Interviewer: The target is immunity protein Imm1 from Micromonosporaceae, with this sequence: MSYIVSWDGPSAEEPDRGNEVPVSTAQELDLVLDRVNAQAAAENLPYAVQIHQPGRHGAIMIGIGHPERSFVDWLDRSQPHGSGNRYATDPDLPPVSEAIAFDFYGDWTEMPPERTRISPERAREAAREYLHTGQQPSLAWVAG

The starting minibinder is: MYTKEEAYEMADEALEFYGELADIGGVDLDEEEVRREIKRLKRAMKEAGVSLVYIPWVIDELRRLVKEARR

Here is the predicted structure of the unmutated complex.
Amino acid sequence: MSYIVSWDGPSAEEPDRGNEVPVSTAQELDLVLDRVNAQAAAENLPYAVQIHQPGRHGAIMIGIGHPERSFVDWLDRSQPHGSGNRYATDPDLPPVSEAIAFDFYGDWTEMPPERTRISPERAREAAREYLHTGQQPSLAWVAG
Amino acid sequence: MYTKEEAYEMADEALEFYGELADIGGVDLDEEEVRREIKRLKRAMKEAGVSLVYIPWVIDELRRLVKEARR
Repeated sequence: MSYIVSWDGPSAEEPDRGNEVPVSTAQELDLVLDRVNAQAAAENLPYAVQIHQPGRHGAIMIGIGHPERSFVDWLDRSQPHGSGNRYATDPDLPPVSEAIAFDFYGDWTEMPPERTRISPERAREAAREYLHTGQQPSLAWVAG
Repeated sequence: MYTKEEAYEMADEALEFYGELADIGGVDLDEEEVRREIKRLKRAMKEAGVSLVYIPWVIDELRRLVKEARR
């Protein structure tokens, strides 16, 4: 089953557009996410990365490129105006004292500290779970 | 300044417009004008206080529809 990984960093193929890379396996996904992480480090610009299946309602968005913190958002495209959206939180990971910014499709956005209560490792595990199951990952979800 | 409801309506209208063009295909779209329209919509949604998660979804979907419309 094929998934699309997208983010708005520079593209070697189309420098003025965002990136879309198809993946079918966890190994392919990890290689793409490693590429995004390397790009983020080179530019000092963490990215929001969306992963979805064409024709399906669900999608996951994760933060890539910050060494200590990430975020995981679940998008439900069947619900109007983002009403089905959820974000994950790890109750054992306290909120950061200073907001962390990510590039949200060309928009440098400071994430509320409550939204970055998840580690980069947990975020990538969630993405692999989504790729494996096609379903919302098993995390503690908060509406919003 | 737009209200959340006005910003949602703007997003719905844009998605519908480009969705119709994507159904047609082969449409000659001015990339610079499309980028300006998307940027204007993004700012309107941000200023209206629309969800951080919803805005990127709309932008990504619009880009996809524009790509399909050009094919």

Every structure and outcome here is computed, not measured.

Estimate whether serine in place of the binder's Glu31, with histidine in place of Arg64, improves, impairs or maintains binding.

Designer: It likely maintains the predicted level. The substitutions sit in helices 2 and 3, but neither design settles convincingly on the target, so there are no contacts to compare. The starting design remains the incumbent.

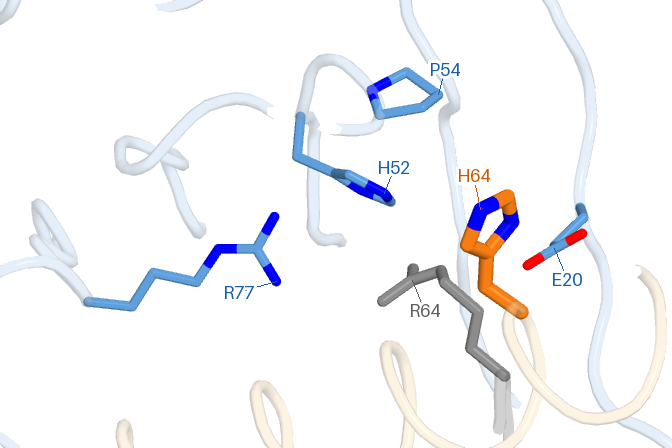
Histidine in place of binder Arg64, with the old side chain gray, the new one orange, and target Glu20, His52, Pro54 and Arg77 blue. The close-ups each come from a single predicted structure, whose polar contacts are dashed; the text goes by what most predictions agree on, which may be fewer bonds.

Interviewer: What happens when the binder carries leucine in place of Tyr8 and phenylalanine in place of Asp60?

Designer: Predicted binding improves greatly, and a definite pose emerges. Leu8 in helix 1 rests against target His81. Phe60 in helix 3 nestles among target Ser6, Ala48, Gln50, Met61, Phe104 and Tyr105. That largely nonpolar pocket plausibly suits a ring better than a charged aspartate, though this variant cannot divide the credit. Both substitutions carry forward.

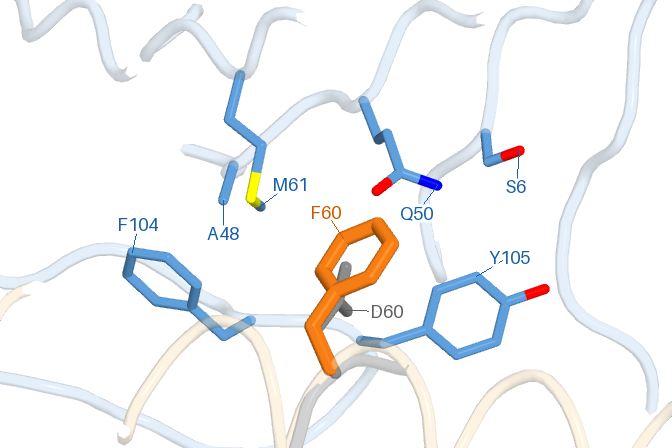
Phenylalanine in place of binder Asp60, with target Ala48, Met61, Phe104 and Tyr105.

Interviewer: Does glycine in place of Pro56 impair binding?

Designer: Yes, modelled binding is impaired. Pro56, early in helix 3, leans on target Phe104. Glycine only grazes that residue and its neighbours, and the binder sits differently. Losing both side chain and rigidity probably removes a support, so proline stays.

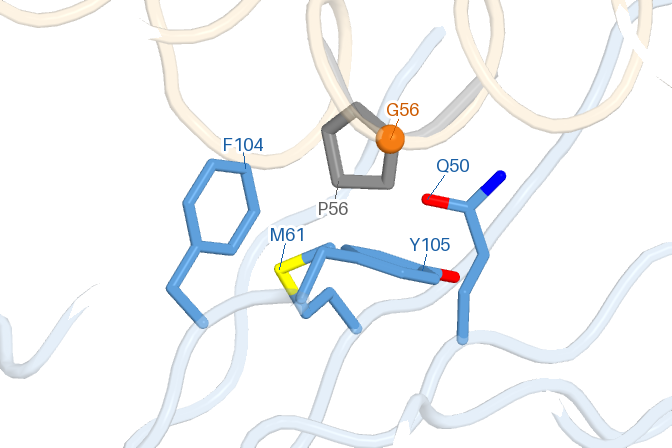
Glycine in place of binder Pro56, with target Gln50, Met61, Phe104 and Tyr105.

Interviewer: With proline in place of Leu8, does the variant bind more tightly or more loosely than the incumbent?

Designer: Far more loosely, by prediction. Leucine touches target His81, whereas the variant has no reliable placement at all. Proline cannot donate a backbone hydrogen bond and may distort helix 1. Leucine stays.

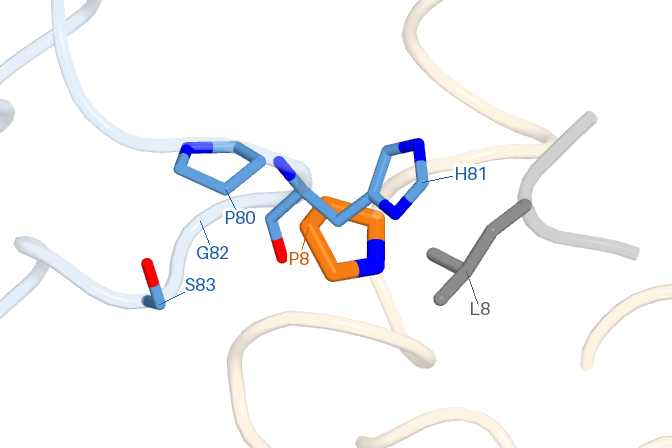
Proline in place of binder Leu8, with target Pro80, His81 and Gly82.

Interviewer: Does glycine in place of Arg71 make it bind better?

Designer: No, it is predicted to bind much worse. The binder's terminal arginine lies against target Arg17 despite their like charges. Glycine makes no lasting contact, the pose moves, and helix 3 loses packing against target Glu20, Gly106 and Gly144. The local contact hardly explains so large an effect. Arginine stays.

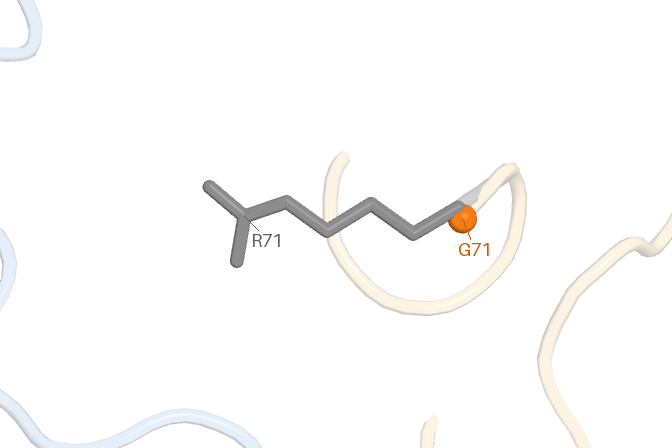
Glycine in place of binder Arg71, with no target residue near enough to draw.

Interviewer: Summarise the consequence of asparagine in place of Ser51 and tyrosine in place of Phe60.

Designer: Sharply reduced predicted binding, so neither is kept. Loop residue 51 still hydrogen-bonds to the backbone of target Gly144. Tyr60 hydrogen-bonds to target Glu20 and His52 but leaves Ala48, Met61 and Phe104, and the binder shifts. The hydroxyl may draw the ring out of its pocket, though asparagine could share the blame.

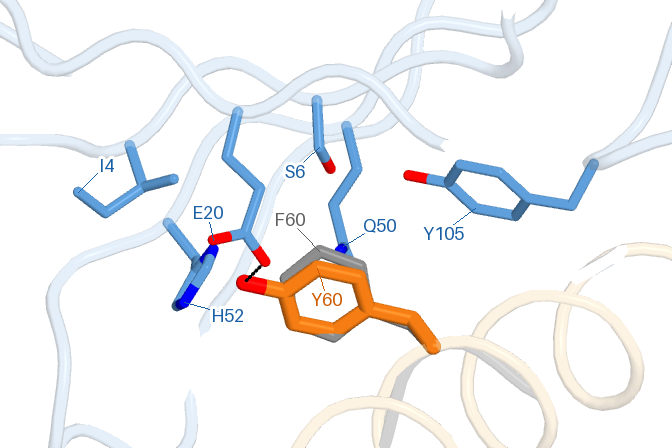
Tyrosine in place of binder Phe60, with target Glu20, Gln50, His52 and Tyr105.

Interviewer: Estimate the effect of threonine in place of Val53.

Designer: It likely improves binding in the model. Near the start of helix 3, threonine preserves valine's packing against target Asp73, Asn85, Tyr87 and Gly144, while adding hydrogen bonds to Asn85 and the Gly144 backbone. A similar shape bearing a hydroxyl seems to suit this polar patch. This variant becomes the incumbent.

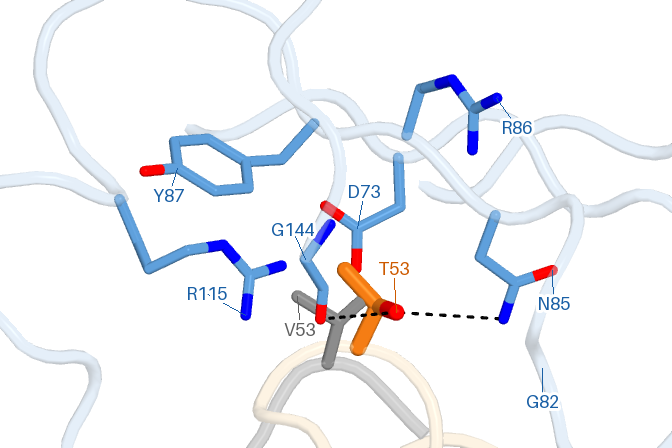
Threonine in place of binder Val53, with target Asp73, Asn85, Tyr87 and Gly144.

Interviewer: What happens with tyrosine in place of Trp57?

Designer: Predicted binding stays about level. This helix 3 tryptophan hydrogen-bonds to target Gln50 and touches Leu75. Tyrosine gives up the bond but reaches both Leu75 and Arg77, apparently an even trade. The incumbent keeps tryptophan.

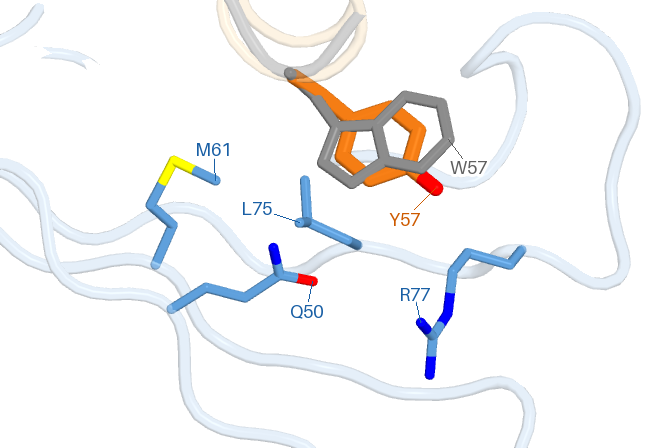
Tyrosine in place of binder Trp57, with target Gln50, Leu75 and Arg77.

Interviewer: Does glutamate in place of Lys42 impair binding?

Designer: No, computed binding is left intact. Lys42 in helix 2 forms a salt bridge with target Asp107 and a hydrogen bond with Thr109. Glutamate loses both and faces a like charge, but the binder's Lys39 takes over the bridge, which may compensate. The incumbent stands.

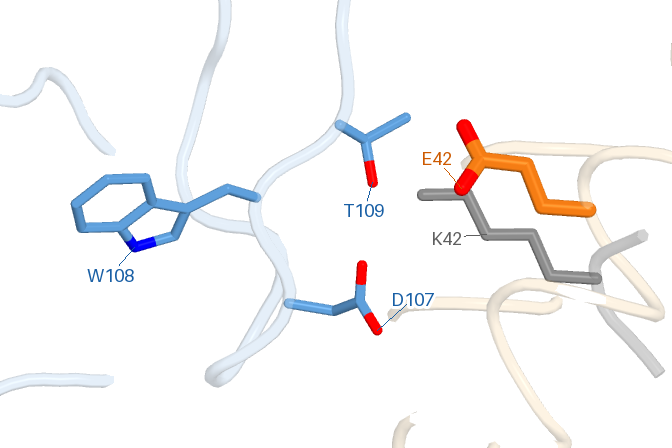
Glutamate in place of binder Lys42, with target Asp107, Trp108 and Thr109.

Interviewer: Is binding tighter or looser with valine in place of Phe60 and tryptophan in place of Arg63?

Designer: Much looser, the prediction says. Of the whole pocket, valine reaches only target Tyr105. One helical turn along, tryptophan retains arginine's contacts with Tyr105 but loses target Gly106. An underfilled pocket is a plausible cause, although the substitutions are not separated. Neither is kept.

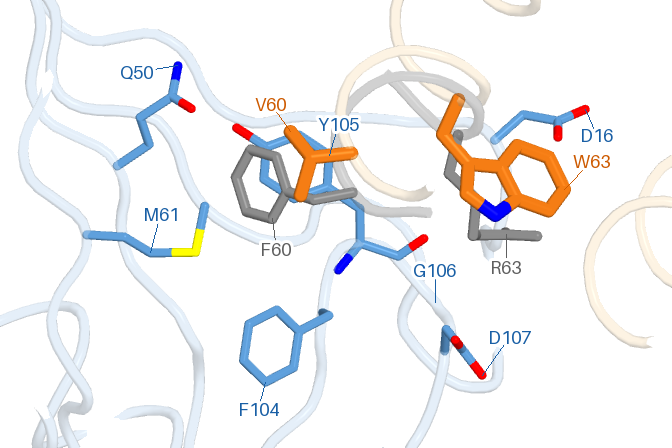
Valine and tryptophan in place of binder Phe60 and Arg63, with target Phe104, Tyr105 and Gly106.

Interviewer: Does glutamine in place of Thr53, with serine in place of Glu61, make it bind better?

Designer: No, it is expected to bind far worse, and no dependable pose remains. Thr53 fits closely against target Asn85 and Gly144, while Glu61 in the same helix merely brushes target Gln50. Glutamine may be too long for that site, but serine cannot be cleared. Both are dropped.

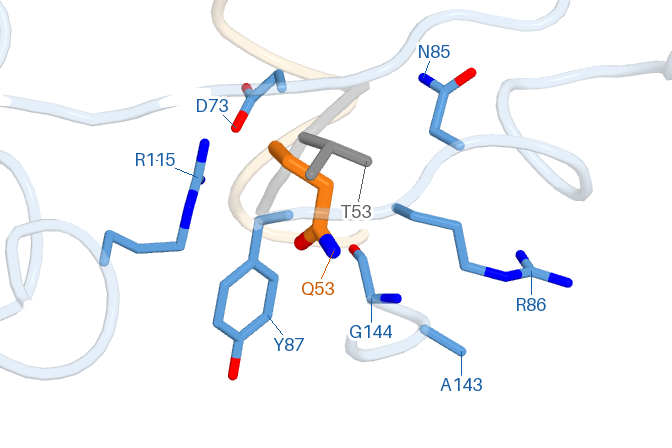
Glutamine in place of binder Thr53, with target Asp73, Asn85, Tyr87 and Gly144.

Interviewer: Summarise the consequence of methionine in place of Glu31 and lysine in place of Tyr54.

Designer: Greatly reduced predicted binding, with no clear docking position. In the incumbent, Glu31 has no persistent target contact, whereas Tyr54 in helix 3 covers target His81 and Gly82. Trading that flat ring for a flexible, charged chain is the likelier cause, though unproven. Neither carries forward.

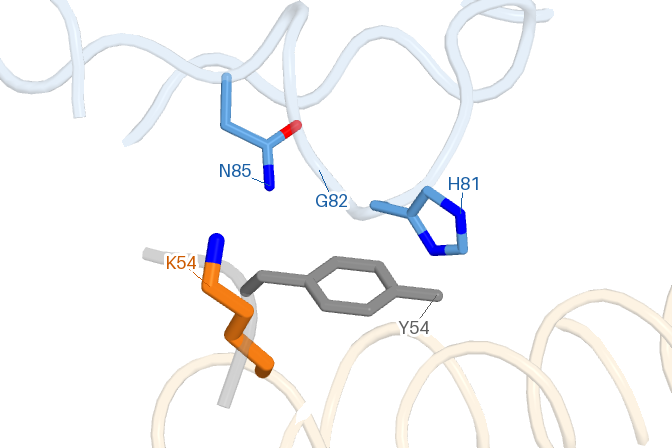
Lysine in place of binder Tyr54, with target His81, Gly82 and Asn85.

Interviewer: Estimate the effect of tyrosine in place of both Leu52 and Arg64.

Designer: It likely impairs binding in the model. Tyr52, at the head of helix 3, gains packing against target Thr109 and Pro112, and Tyr64 adds a hydrogen bond to target Glu20. However, binder residues 52 and 53 lose their backbone pairing with target Gly144, which may outweigh those gains. The incumbent stands.

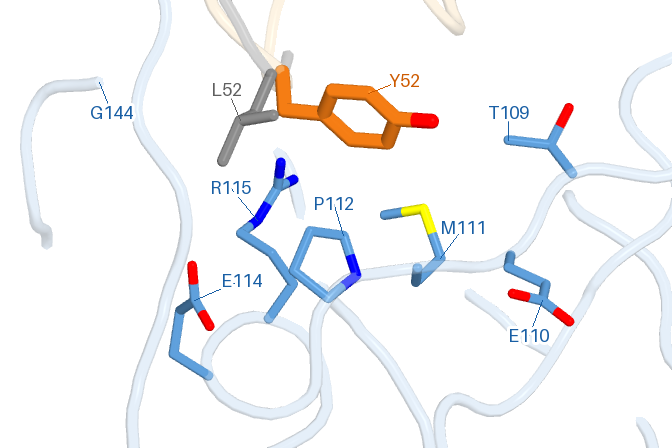
Tyrosine in place of binder Leu52, with target Thr109, Pro112, Arg115 and Gly144.

Interviewer: What happens with methionine in place of Leu52?

Designer: Binding is expected to stay level. Methionine preserves the backbone hydrogen bonds to target Arg115 and Gly144 and adds contact with Pro112. Meanwhile binder Thr53 loses target Asn85, perhaps cancelling the gain. The incumbent is unchanged.

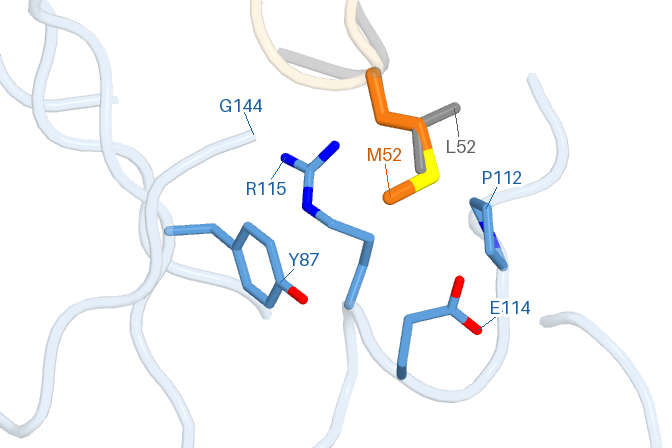
Methionine in place of binder Leu52, with target Pro112, Arg115 and Gly144.

Interviewer: Does methionine in place of Phe60 impair binding?

Designer: Yes, predicted binding is severely impaired. Methionine touches target Ser6, Gln50 and Tyr105 but misses Ala48, Met61 and Phe104. The binder moves, losing bonds to target Asp107, Thr109 and Arg115. This single substitution suggests that the pocket needs the ring's shape as well as its hydrophobicity. Phenylalanine stays.

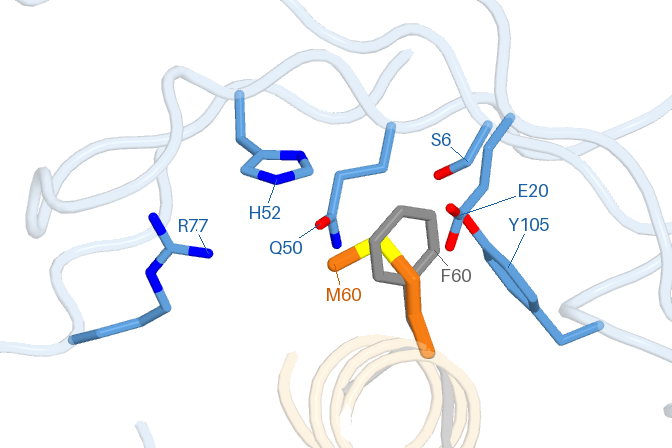
Methionine in place of binder Phe60, with target Ser6, Gln50 and Tyr105.

Interviewer: Is binding tighter or looser with phenylalanine in place of Leu52 and alanine in place of Pro56?

Designer: Tighter than the incumbent, by prediction. Phe52 lies against target Met111, Pro112 and Arg115. It loses leucine's backbone bond to Arg115 but keeps the Gly144 pairing that the tyrosine variant lacks. Ala56 maintains the packing against target Phe104, unlike glycine. The added ring contacts may explain the gain, but neither substitution is isolated. Both join the incumbent.

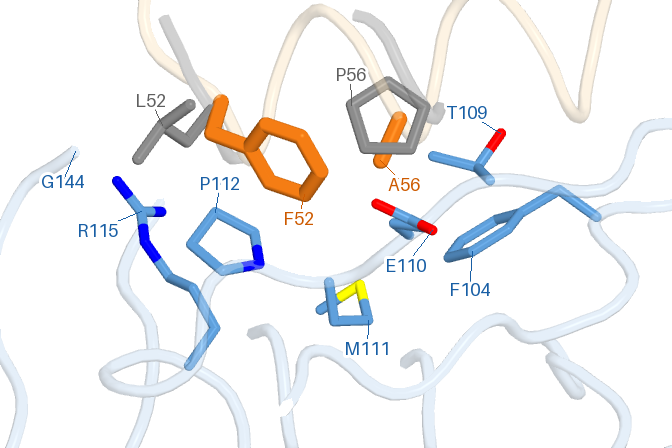
Phenylalanine and alanine in place of binder Leu52 and Pro56, with target Phe104, Met111, Pro112 and Arg115.

Interviewer: Does lysine in place of Leu8, with leucine in place of Phe60, make it bind better?

Designer: No, modelled binding is far worse, and the placement becomes uncertain. Lysine puts a charge where leucine meets target His81, and Leu60 offers the pocket no ring. The latter fits the methionine result, though either could contribute. Both are discarded.

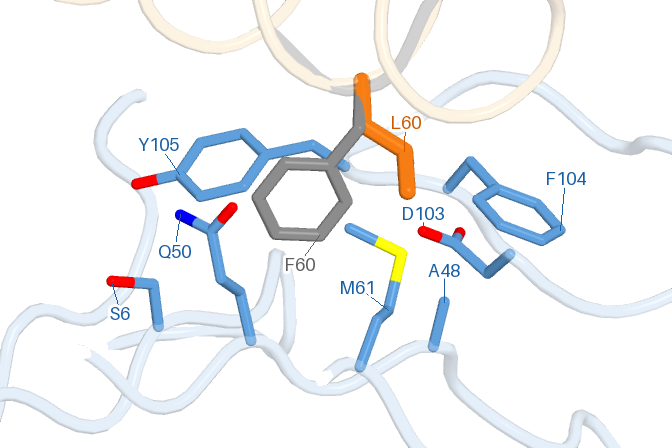
Leucine in place of binder Phe60, with target Ala48, Met61, Phe104 and Tyr105.

Interviewer: Summarise the consequence of alanine in place of Tyr54.

Designer: Strongly reduced predicted binding. Alanine loses target His81 and Gly82 and only skims Asn85. Binder Phe52 also loses its backbone bond to target Gly144, and binder Thr53 its packing against Tyr87 and Gly144. The tyrosine appears to brace this whole end of the helix, and it stays.

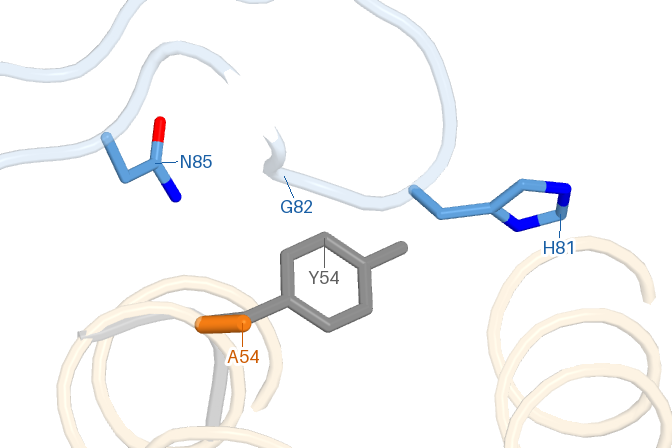
Alanine in place of binder Tyr54, with target His81, Gly82 and Asn85.

Interviewer: Which design is best overall?

Designer: The one carrying Leu8, Phe52, Thr53, Ala56 and Phe60. It has a confidently modelled interface and is predicted to bind far better than the start. Its sequence is: MYTKEEALEMADEALEFYGELADIGGVDLDEEEVRREIKRLKRAMKEAGVSFTYIAWVIFELRRLVKEARR

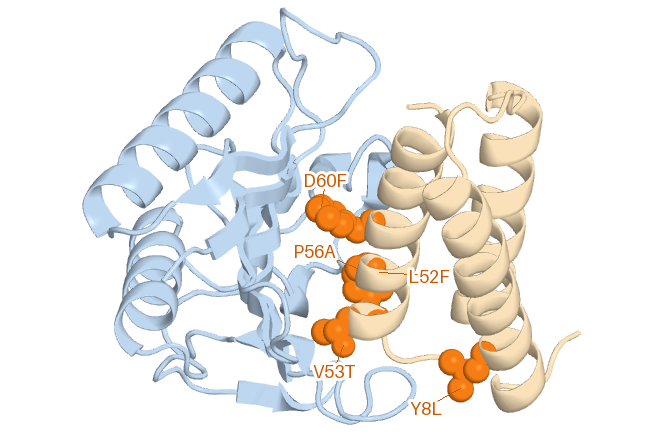
The whole final complex, with the target pale blue, the binder pale orange, and side chains that differ from the start as orange spheres.

Interviewer: What does this target want from a binder?

Designer: The predictions favor an interface carried by helix 3, with phenylalanine at 60 filling the target pocket around Ala48, Met61, Phe104 and Tyr105. At the head of that helix, they favor a small hydroxyl-bearing threonine at 53, backbone pairing with target Gly144, and tyrosine at 54 over target His81 and Gly82. Phenylalanine at 52 and alanine at 56 do well together, offering nonpolar surfaces to target Pro112 and Phe104.

Around that core, they favor keeping the binder's Leu8 and Arg71, although the arginine's role is unclear. There is latitude for tyrosine at 57, and even for charge reversal at 42, perhaps because another lysine can reach target Asp107.

They disfavor proline at 8, glycine at 56 or 71, and removing the ring at 54. Every variant that replaces Phe60 fares far worse, even with tyrosine. New hydrogen bonds elsewhere do not appear to repay leaving the pocket or breaking the backbone pairing with target Gly144.